The target was a universal stress protein from Mucilaginibacter.

Target sequence: MQKLLIPTDFDLRTLKYVPGIAEHFAPQKTTIVLVHMMKITDNVSELKMLAKRSAERKFVPPEFYDACKLLVKDIPGLASIKIEFFYGSTLASFKASITENKISAAVLLSGYNYKLLFKHSIEPTLLINRSGINVINAHYKTKLNLPVTALNNSEQQLYLK

Starting minibinder sequence: MTPLERAFAERLRRAETPDEMVAIIEEAARVLSAISAASWRRFRRAAKPVLIAKRRQGQGGTVTISKEGVRVN

All structures and binding outcomes described here came from computation, and none was measured experimentally.

## Candidate 1: Leu51Phe

Leu51Phe, in the binder's third helix, ranked about level with the starting design, which remained the template. Leucine rested against the target's Leu47, Leu50 and Ala51, and phenylalanine reached the same three residues. This nonpolar helical patch apparently had room for a ring but offered it no additional partner.

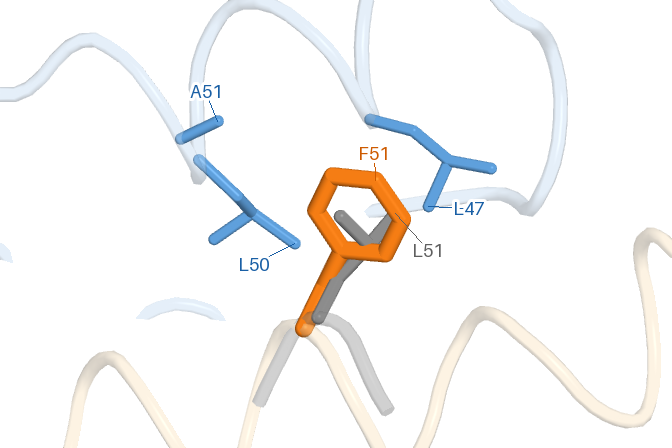
Leu51Phe beside target Leu47, Leu50 and Ala51, with the old side chain gray, the new one orange and target residues blue. Throughout, dashed lines are the polar contacts of just the one model drawn; the description keeps to bonds found in a majority of the models.

## Candidate 2: Pro49Gln and Glu68Asp

Together, Pro49Gln in the third helix and Glu68Asp in a loop were predicted to stabilize the complex, and both entered the template. Neither position held a steady target contact before or after. Nearby, binder Lys48 gained contact with target Leu47 but lost its salt bridge to Asp42. Proline lacks the amide hydrogen that helical hydrogen bonding requires, so its removal may have steadied the helix, although neither change was tested alone.

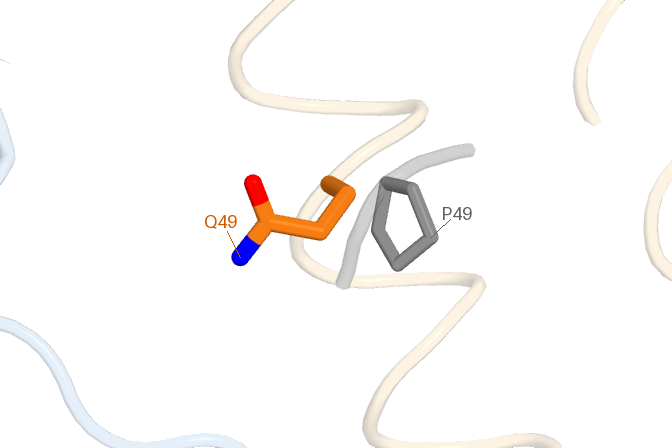
Pro49Gln, with no target residue near enough to draw.

## Candidate 3: Arg55Glu and Thr64Met

The candidate carrying Arg55Glu in the third helix and Thr64Met in the first strand ranked far worse than the template. Arg55 had formed a salt bridge with target Glu56 and lain against Tyr87; glutamate paired with target Arg53 instead. Methionine gave up threonine's hydrogen bond to target Lys82 and only grazed the target strand. Binder Arg44 also let go of target Asp42. One new charge pair seemingly could not repay these losses, but the blame could not be divided between the changes.

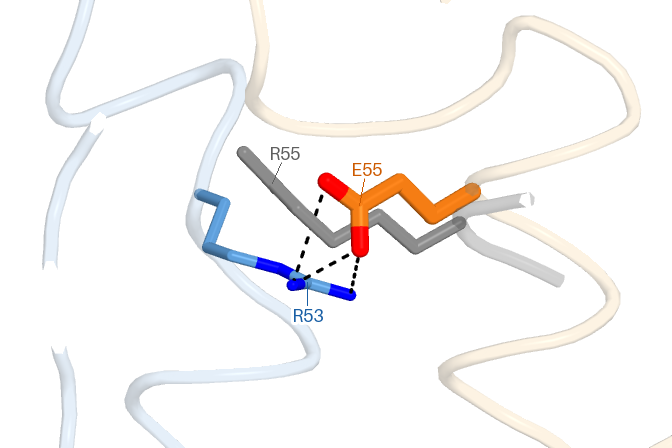
Arg55Glu near target Arg53, with the old binder superimposed on the new pose.

## Candidate 4: Val22Tyr and Arg45Lys

Val22Tyr in the second helix, combined with Arg45Lys in the third, was predicted to destabilize the complex severely. Tyrosine touched target Lys48, as valine had, while lysine lost arginine's marginal contact with target Asp42. Binder Arg44 also lost its hydrogen bond and salt bridge to Asp42. The bulky ring may have shifted the helices, or Arg45 may have supported the contacts around that aspartate.

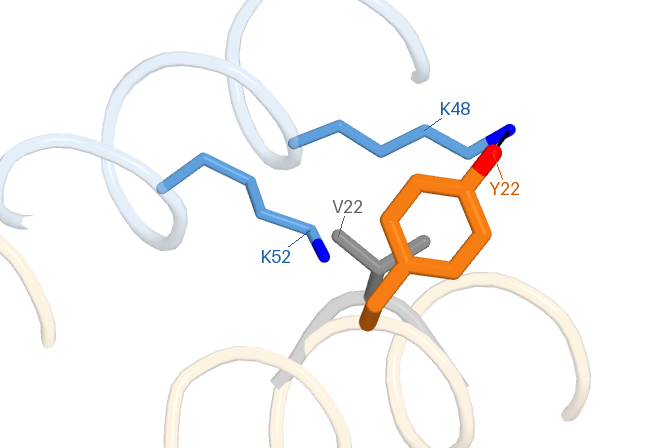
Val22Tyr near target Lys48 and Lys52, with the old binder overlaid on the new pose.

## Candidate 5: Lys48Thr

On its own, Lys48Thr in the third helix ranked far worse. The binder's lysine had donated a hydrogen bond to the backbone of target Ile40 and stretched across Ile40, Thr41, Asp42 and Leu47. Threonine retained only a contact with Ile40, and binder Arg44 lost its hydrogen bond to the Asp42 backbone. This target loop appeared to need a long side chain with a donor at its tip.

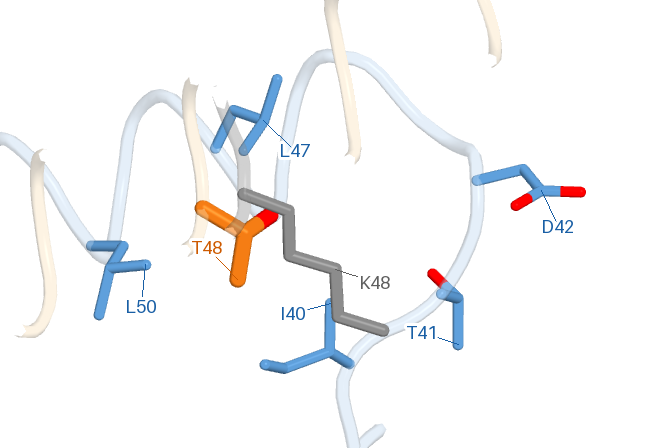
Lys48Thr with target Ile40, Thr41, Asp42, Leu47 and Leu50.

## Candidate 6: Gln59Asp and Ile65Thr

Gln59Asp in a loop and Ile65Thr in the first strand left the ranking essentially unchanged and were not kept. Aspartate gained a salt bridge to target Lys82, while binder Thr64 lost its hydrogen bond to that residue. Thr65 preserved the backbone pairing with target Ile81 and the contact with Lys69, but exchanged Cys68 for Val72. Gains and losses may have cancelled.

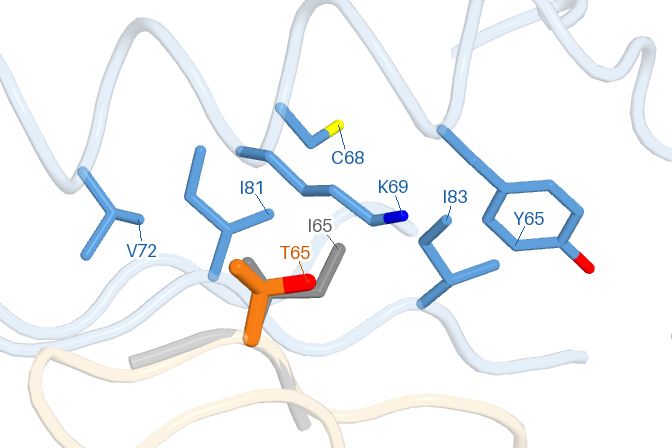
Ile65Thr among target Cys68, Lys69, Val72 and Ile81.

## Candidate 7: Val63Ile and Ser66Gly

Predicted stability held level with Val63Ile in the first strand and Ser66Gly in the following loop, so the template stood. Like valine, isoleucine lay against target Arg57 and Tyr65 and paired through its backbone with Ile83. Both residues are beta-branched and well suited to strands. Position 66 only skimmed the target in either form.

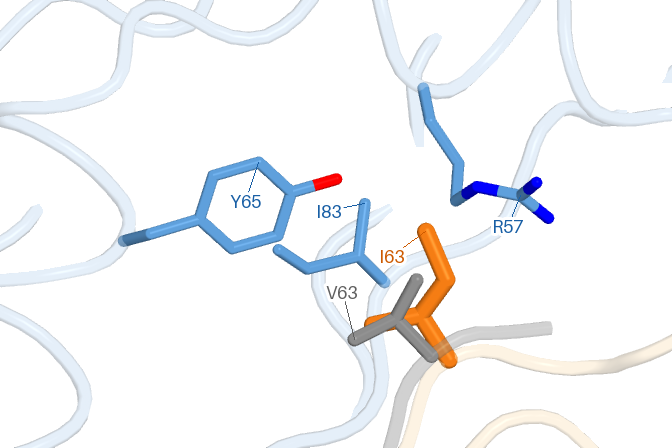
Val63Ile with target Arg57, Tyr65 and Ile83.

## Candidate 8: Gln59Ser

The loop change Gln59Ser ranked neither better nor worse. Glutamine and serine both merely brushed target Arg53, so shortening the side chain probably sacrificed little.

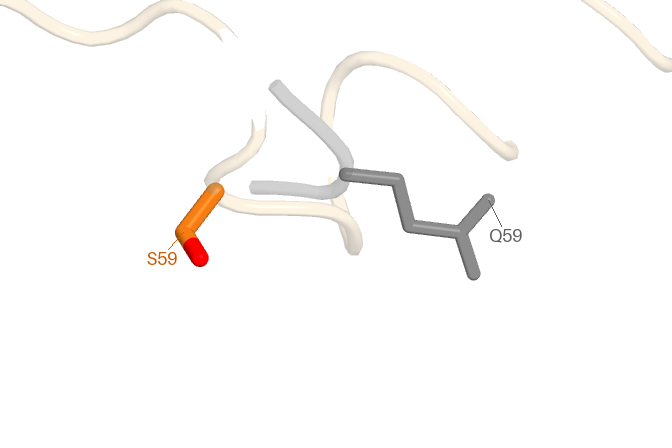
Gln59Ser, with the old binder superimposed on the new pose and no target residue in drawing range.

## Candidate 9: Ile65Val

Ile65Val made no appreciable difference to the ranking. Valine kept the contacts with target Cys68 and Lys69 and the backbone hydrogen bonding to Ile81, suggesting that isoleucine's extra carbon was dispensable at this strand position.

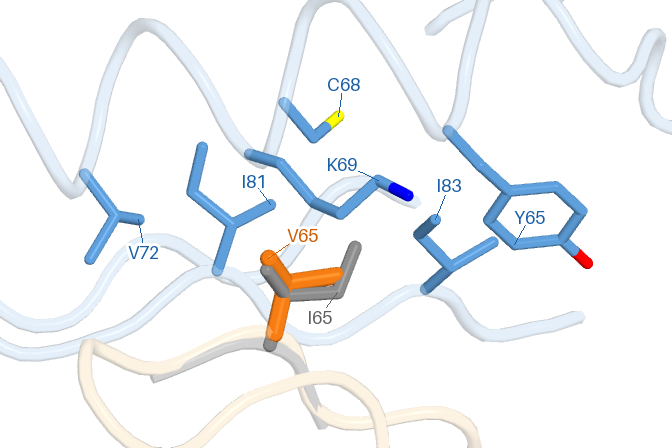
Ile65Val among target Cys68, Lys69, Val72 and Ile81.

## Candidate 10: Leu51Arg

Leu51Arg ranked far worse than the template. Leucine had covered target Leu47, Leu50 and Ala51, whereas the arginine variant could not be placed reliably, leaving its contacts unknown. Since phenylalanine had been tolerated, the likely problem was the cost of burying a charge against nonpolar side chains.

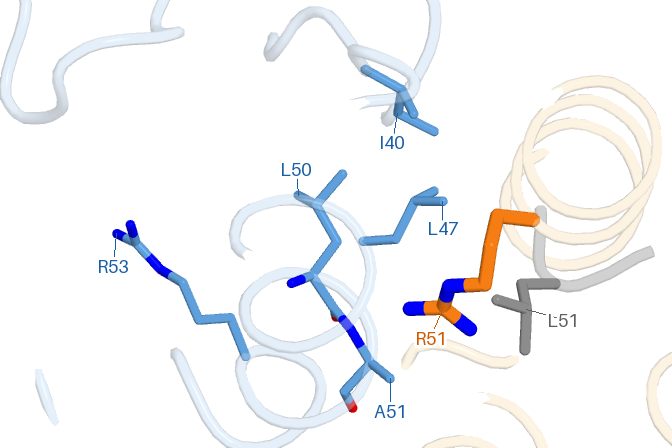
Leu51Arg near target Leu47, Leu50, Ala51 and Arg53.

## Candidate 11: Ile25Tyr and Arg44Ile

Ile25Tyr in the second helix and Arg44Ile in the third were jointly predicted to destabilize the complex. Tyrosine kept the contact with target Leu47 and added target Lys48, which binder Glu26 ceased to touch. Isoleucine still met target Asp42 but could supply neither arginine's salt bridge nor its hydrogen bond to the backbone. That loss was a plausible cause, even though binder Lys48 took over the salt bridge, but tyrosine may have contributed.

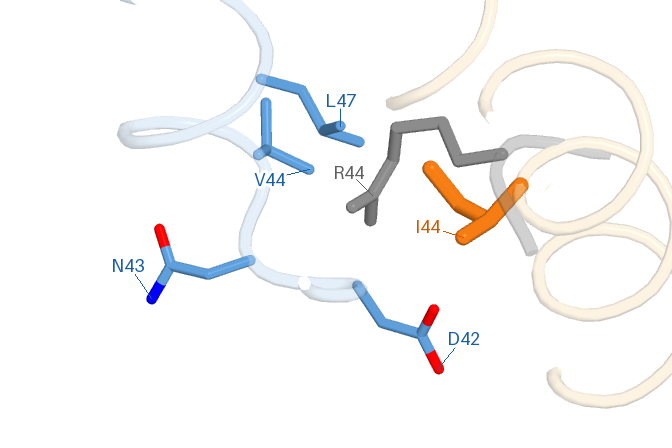
Arg44Ile with target Asp42, Asn43, Val44 and Leu47.

## Candidate 12: Ile52Leu

Ile52Leu, in the third helix, ranked better and was carried into the template. Isoleucine had made only glancing contact with target Ile40, Leu50 and Tyr87, while leucine settled against Leu50. Moving the branch one carbon outward probably improved the nonpolar fit, and leucine also favors helices more than isoleucine does.

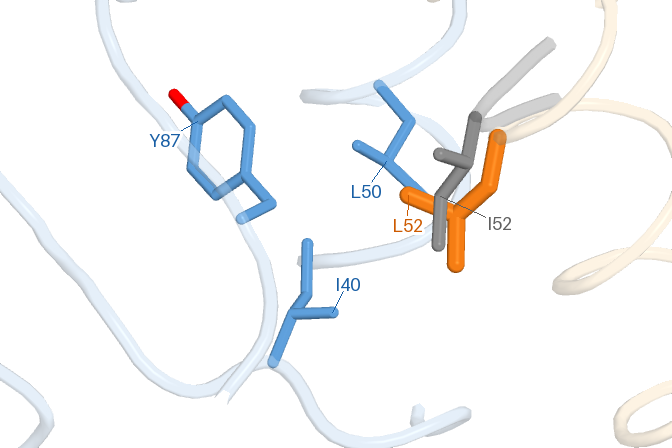
Ile52Leu with target Ile40, Leu50 and Tyr87.

## Candidate 13: Trp40His

Trp40His, earlier in the same helix, was predicted to stabilize the complex, and this candidate became the template. Tryptophan had leaned on target Val44, which histidine scarcely reached, while binder Ile25 gained contact with target Lys48. The smaller ring may have let the helices seat more closely, though the contacts did not clearly explain the gain.

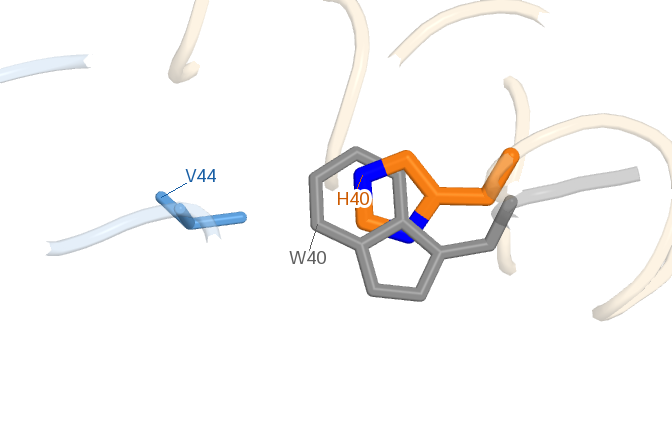
Trp40His beside target Val44.

## Candidate 14: Ala9Leu and Ala53Arg

With Ala9Leu in the first helix and Ala53Arg in the third, the candidate ranked alongside the template and was not retained. Neither position engaged the target steadily in either form. Binder Arg56 gained a salt bridge to target Glu100, without evident benefit.

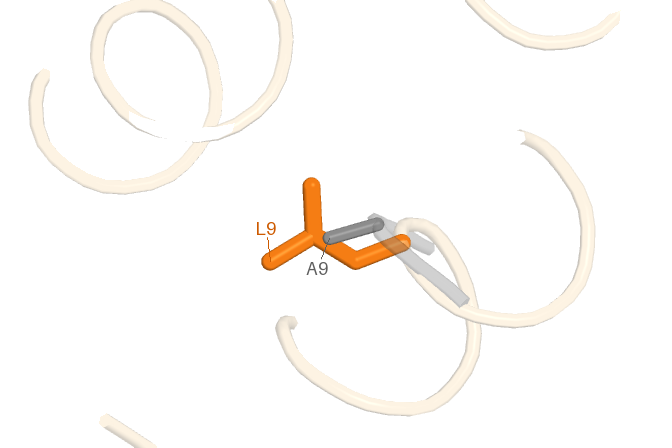
Ala9Leu, with no target residue close enough to show.

## Candidate 15: Arg55Trp

Arg55Trp ranked worse. Arginine, despite lying near the like charge of target Arg53, had formed a salt bridge with Glu56, hydrogen-bonded to the Phe85 backbone and touched Tyr87. Tryptophan lost all three, instead contacting target Leu50, Ala51 and Arg53 and hydrogen-bonding to the Leu50 backbone. Taken with the glutamate variant, this suggested that the site preferred a long, positive side chain able to reach Glu56.

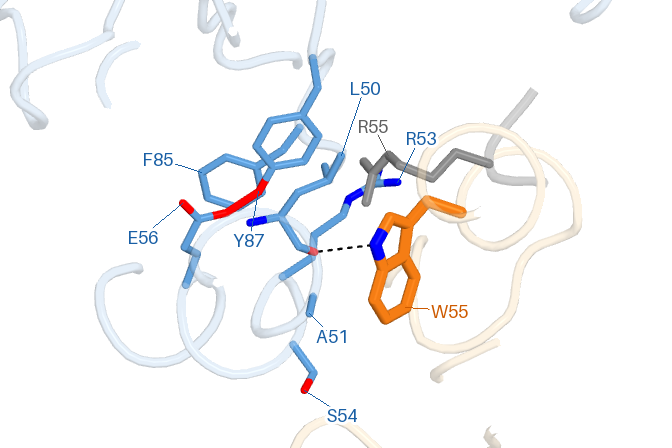
Arg55Trp among target Leu50, Ala51, Arg53, Glu56, Phe85 and Tyr87.

## Candidate 16: Ala37Pro

Ala37Pro was predicted to leave stability much as it was. Neither residue made lasting contact with the target. Proline can distort a helix, but it was apparently tolerated in this early part of the third one.

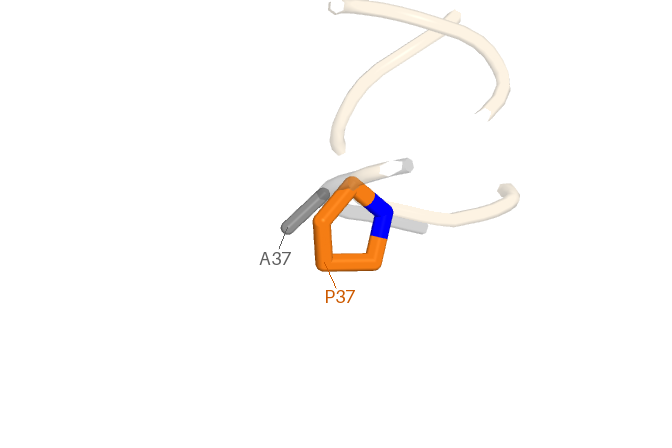
Ala37Pro, with no target residue within drawing distance.

## Candidate 17: Ala53Arg

Tested alone, Ala53Arg again ranked about the same as the template. The new arginine found no steady partner. The salt bridge between binder Arg56 and target Glu100 reappeared, and seemed to contribute little.

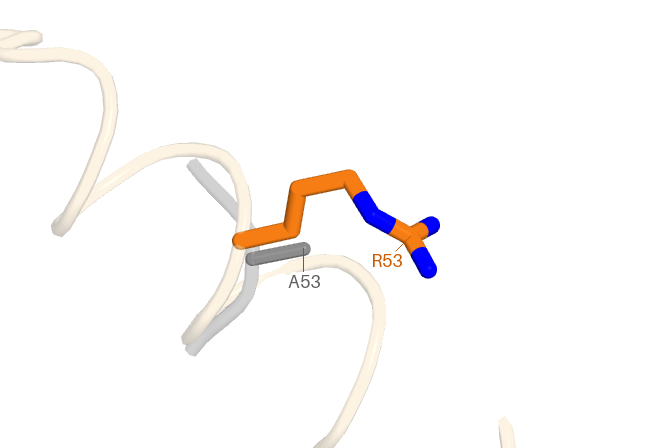
Ala53Arg, with no target residue near enough to appear.

## Candidate 18: Ala9Leu and Phe43Trp

Pairing Ala9Leu with Phe43Trp, a third-helix change, had little effect on the ranking. Both side chains grew without acquiring a stable target contact, so the added bulk presumably did nothing for the interface.

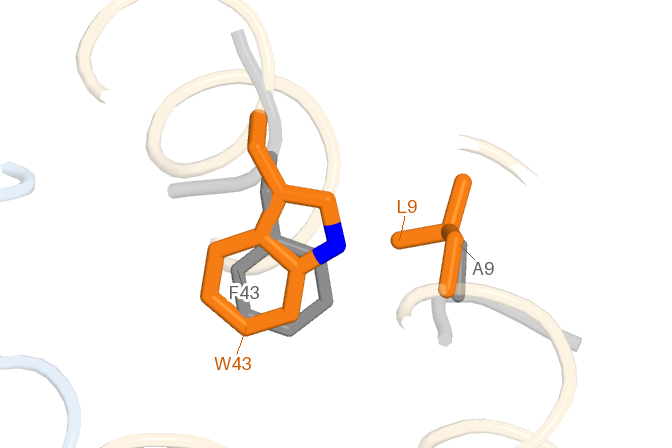
Ala9Leu and Phe43Trp, with no target residue close enough to draw.

## Candidate 19: Ala37Pro and Phe43Trp

The combination of Ala37Pro and Phe43Trp was neutral for predicted stability, and the template was retained. As in the earlier candidates, neither position took hold of the target.

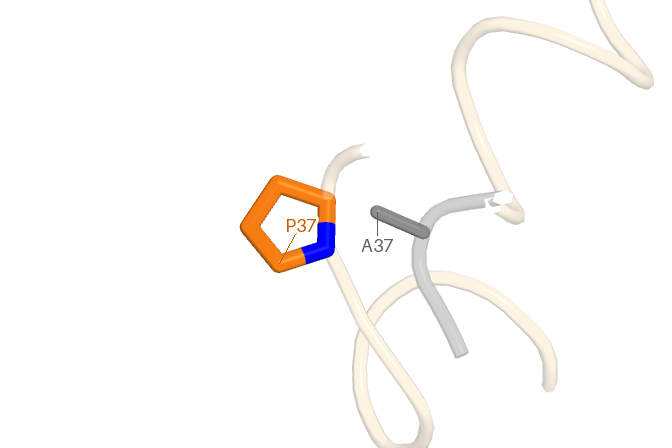
Ala37Pro, shown with no target residue in range.

## What the predictions favored

The best design overall was candidate 13, carrying Trp40His, Pro49Gln, Ile52Leu and Glu68Asp. It ranked far better than the starting design, and its interface was predicted with confidence.

Final sequence: MTPLERAFAERLRRAETPDEMVAIIEEAARVLSAISAASHRRFRRAAKQVLLAKRRQGQGGTVTISKDGVRVN

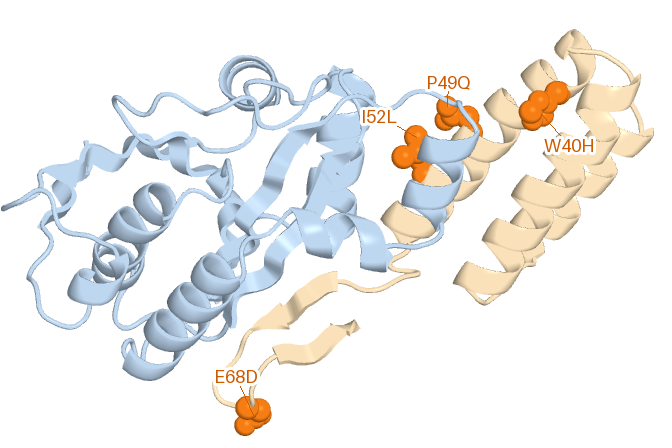
The final complex, with the target pale blue, the binder pale orange and side chains that differ from the start as orange spheres.

The predictions favored a nonpolar center flanked by long, positive side chains. Binder position 51 suited leucine or phenylalanine against target Leu47, Leu50 and Ala51, and position 52 preferred leucine to isoleucine. On one side, binder Lys48 and Arg44 held the target loop at Ile40 and Asp42, although Arg44 was never changed alone. On the other, binder Arg55 reached target Glu56, Phe85 and Tyr87. Position 40 fared better with histidine than tryptophan, and the favored third helix had glutamine in place of Pro49.

The binder's first strand paired with target Ile81 and Ile83, and accepted the beta-branched alternatives tried at positions 63 and 65. In the second helix, binder Val22 and Ile25 lay against the target around Leu47 and Lys48, which also formed a salt bridge with binder Glu26.

The predictions argued against arginine at position 51, a short side chain at 48, and replacing Arg55. Tyrosine at 22 or 25 and methionine at 64 appeared only in unfavorable pairs and remained suspect, while added bulk away from the interface brought no predicted gain.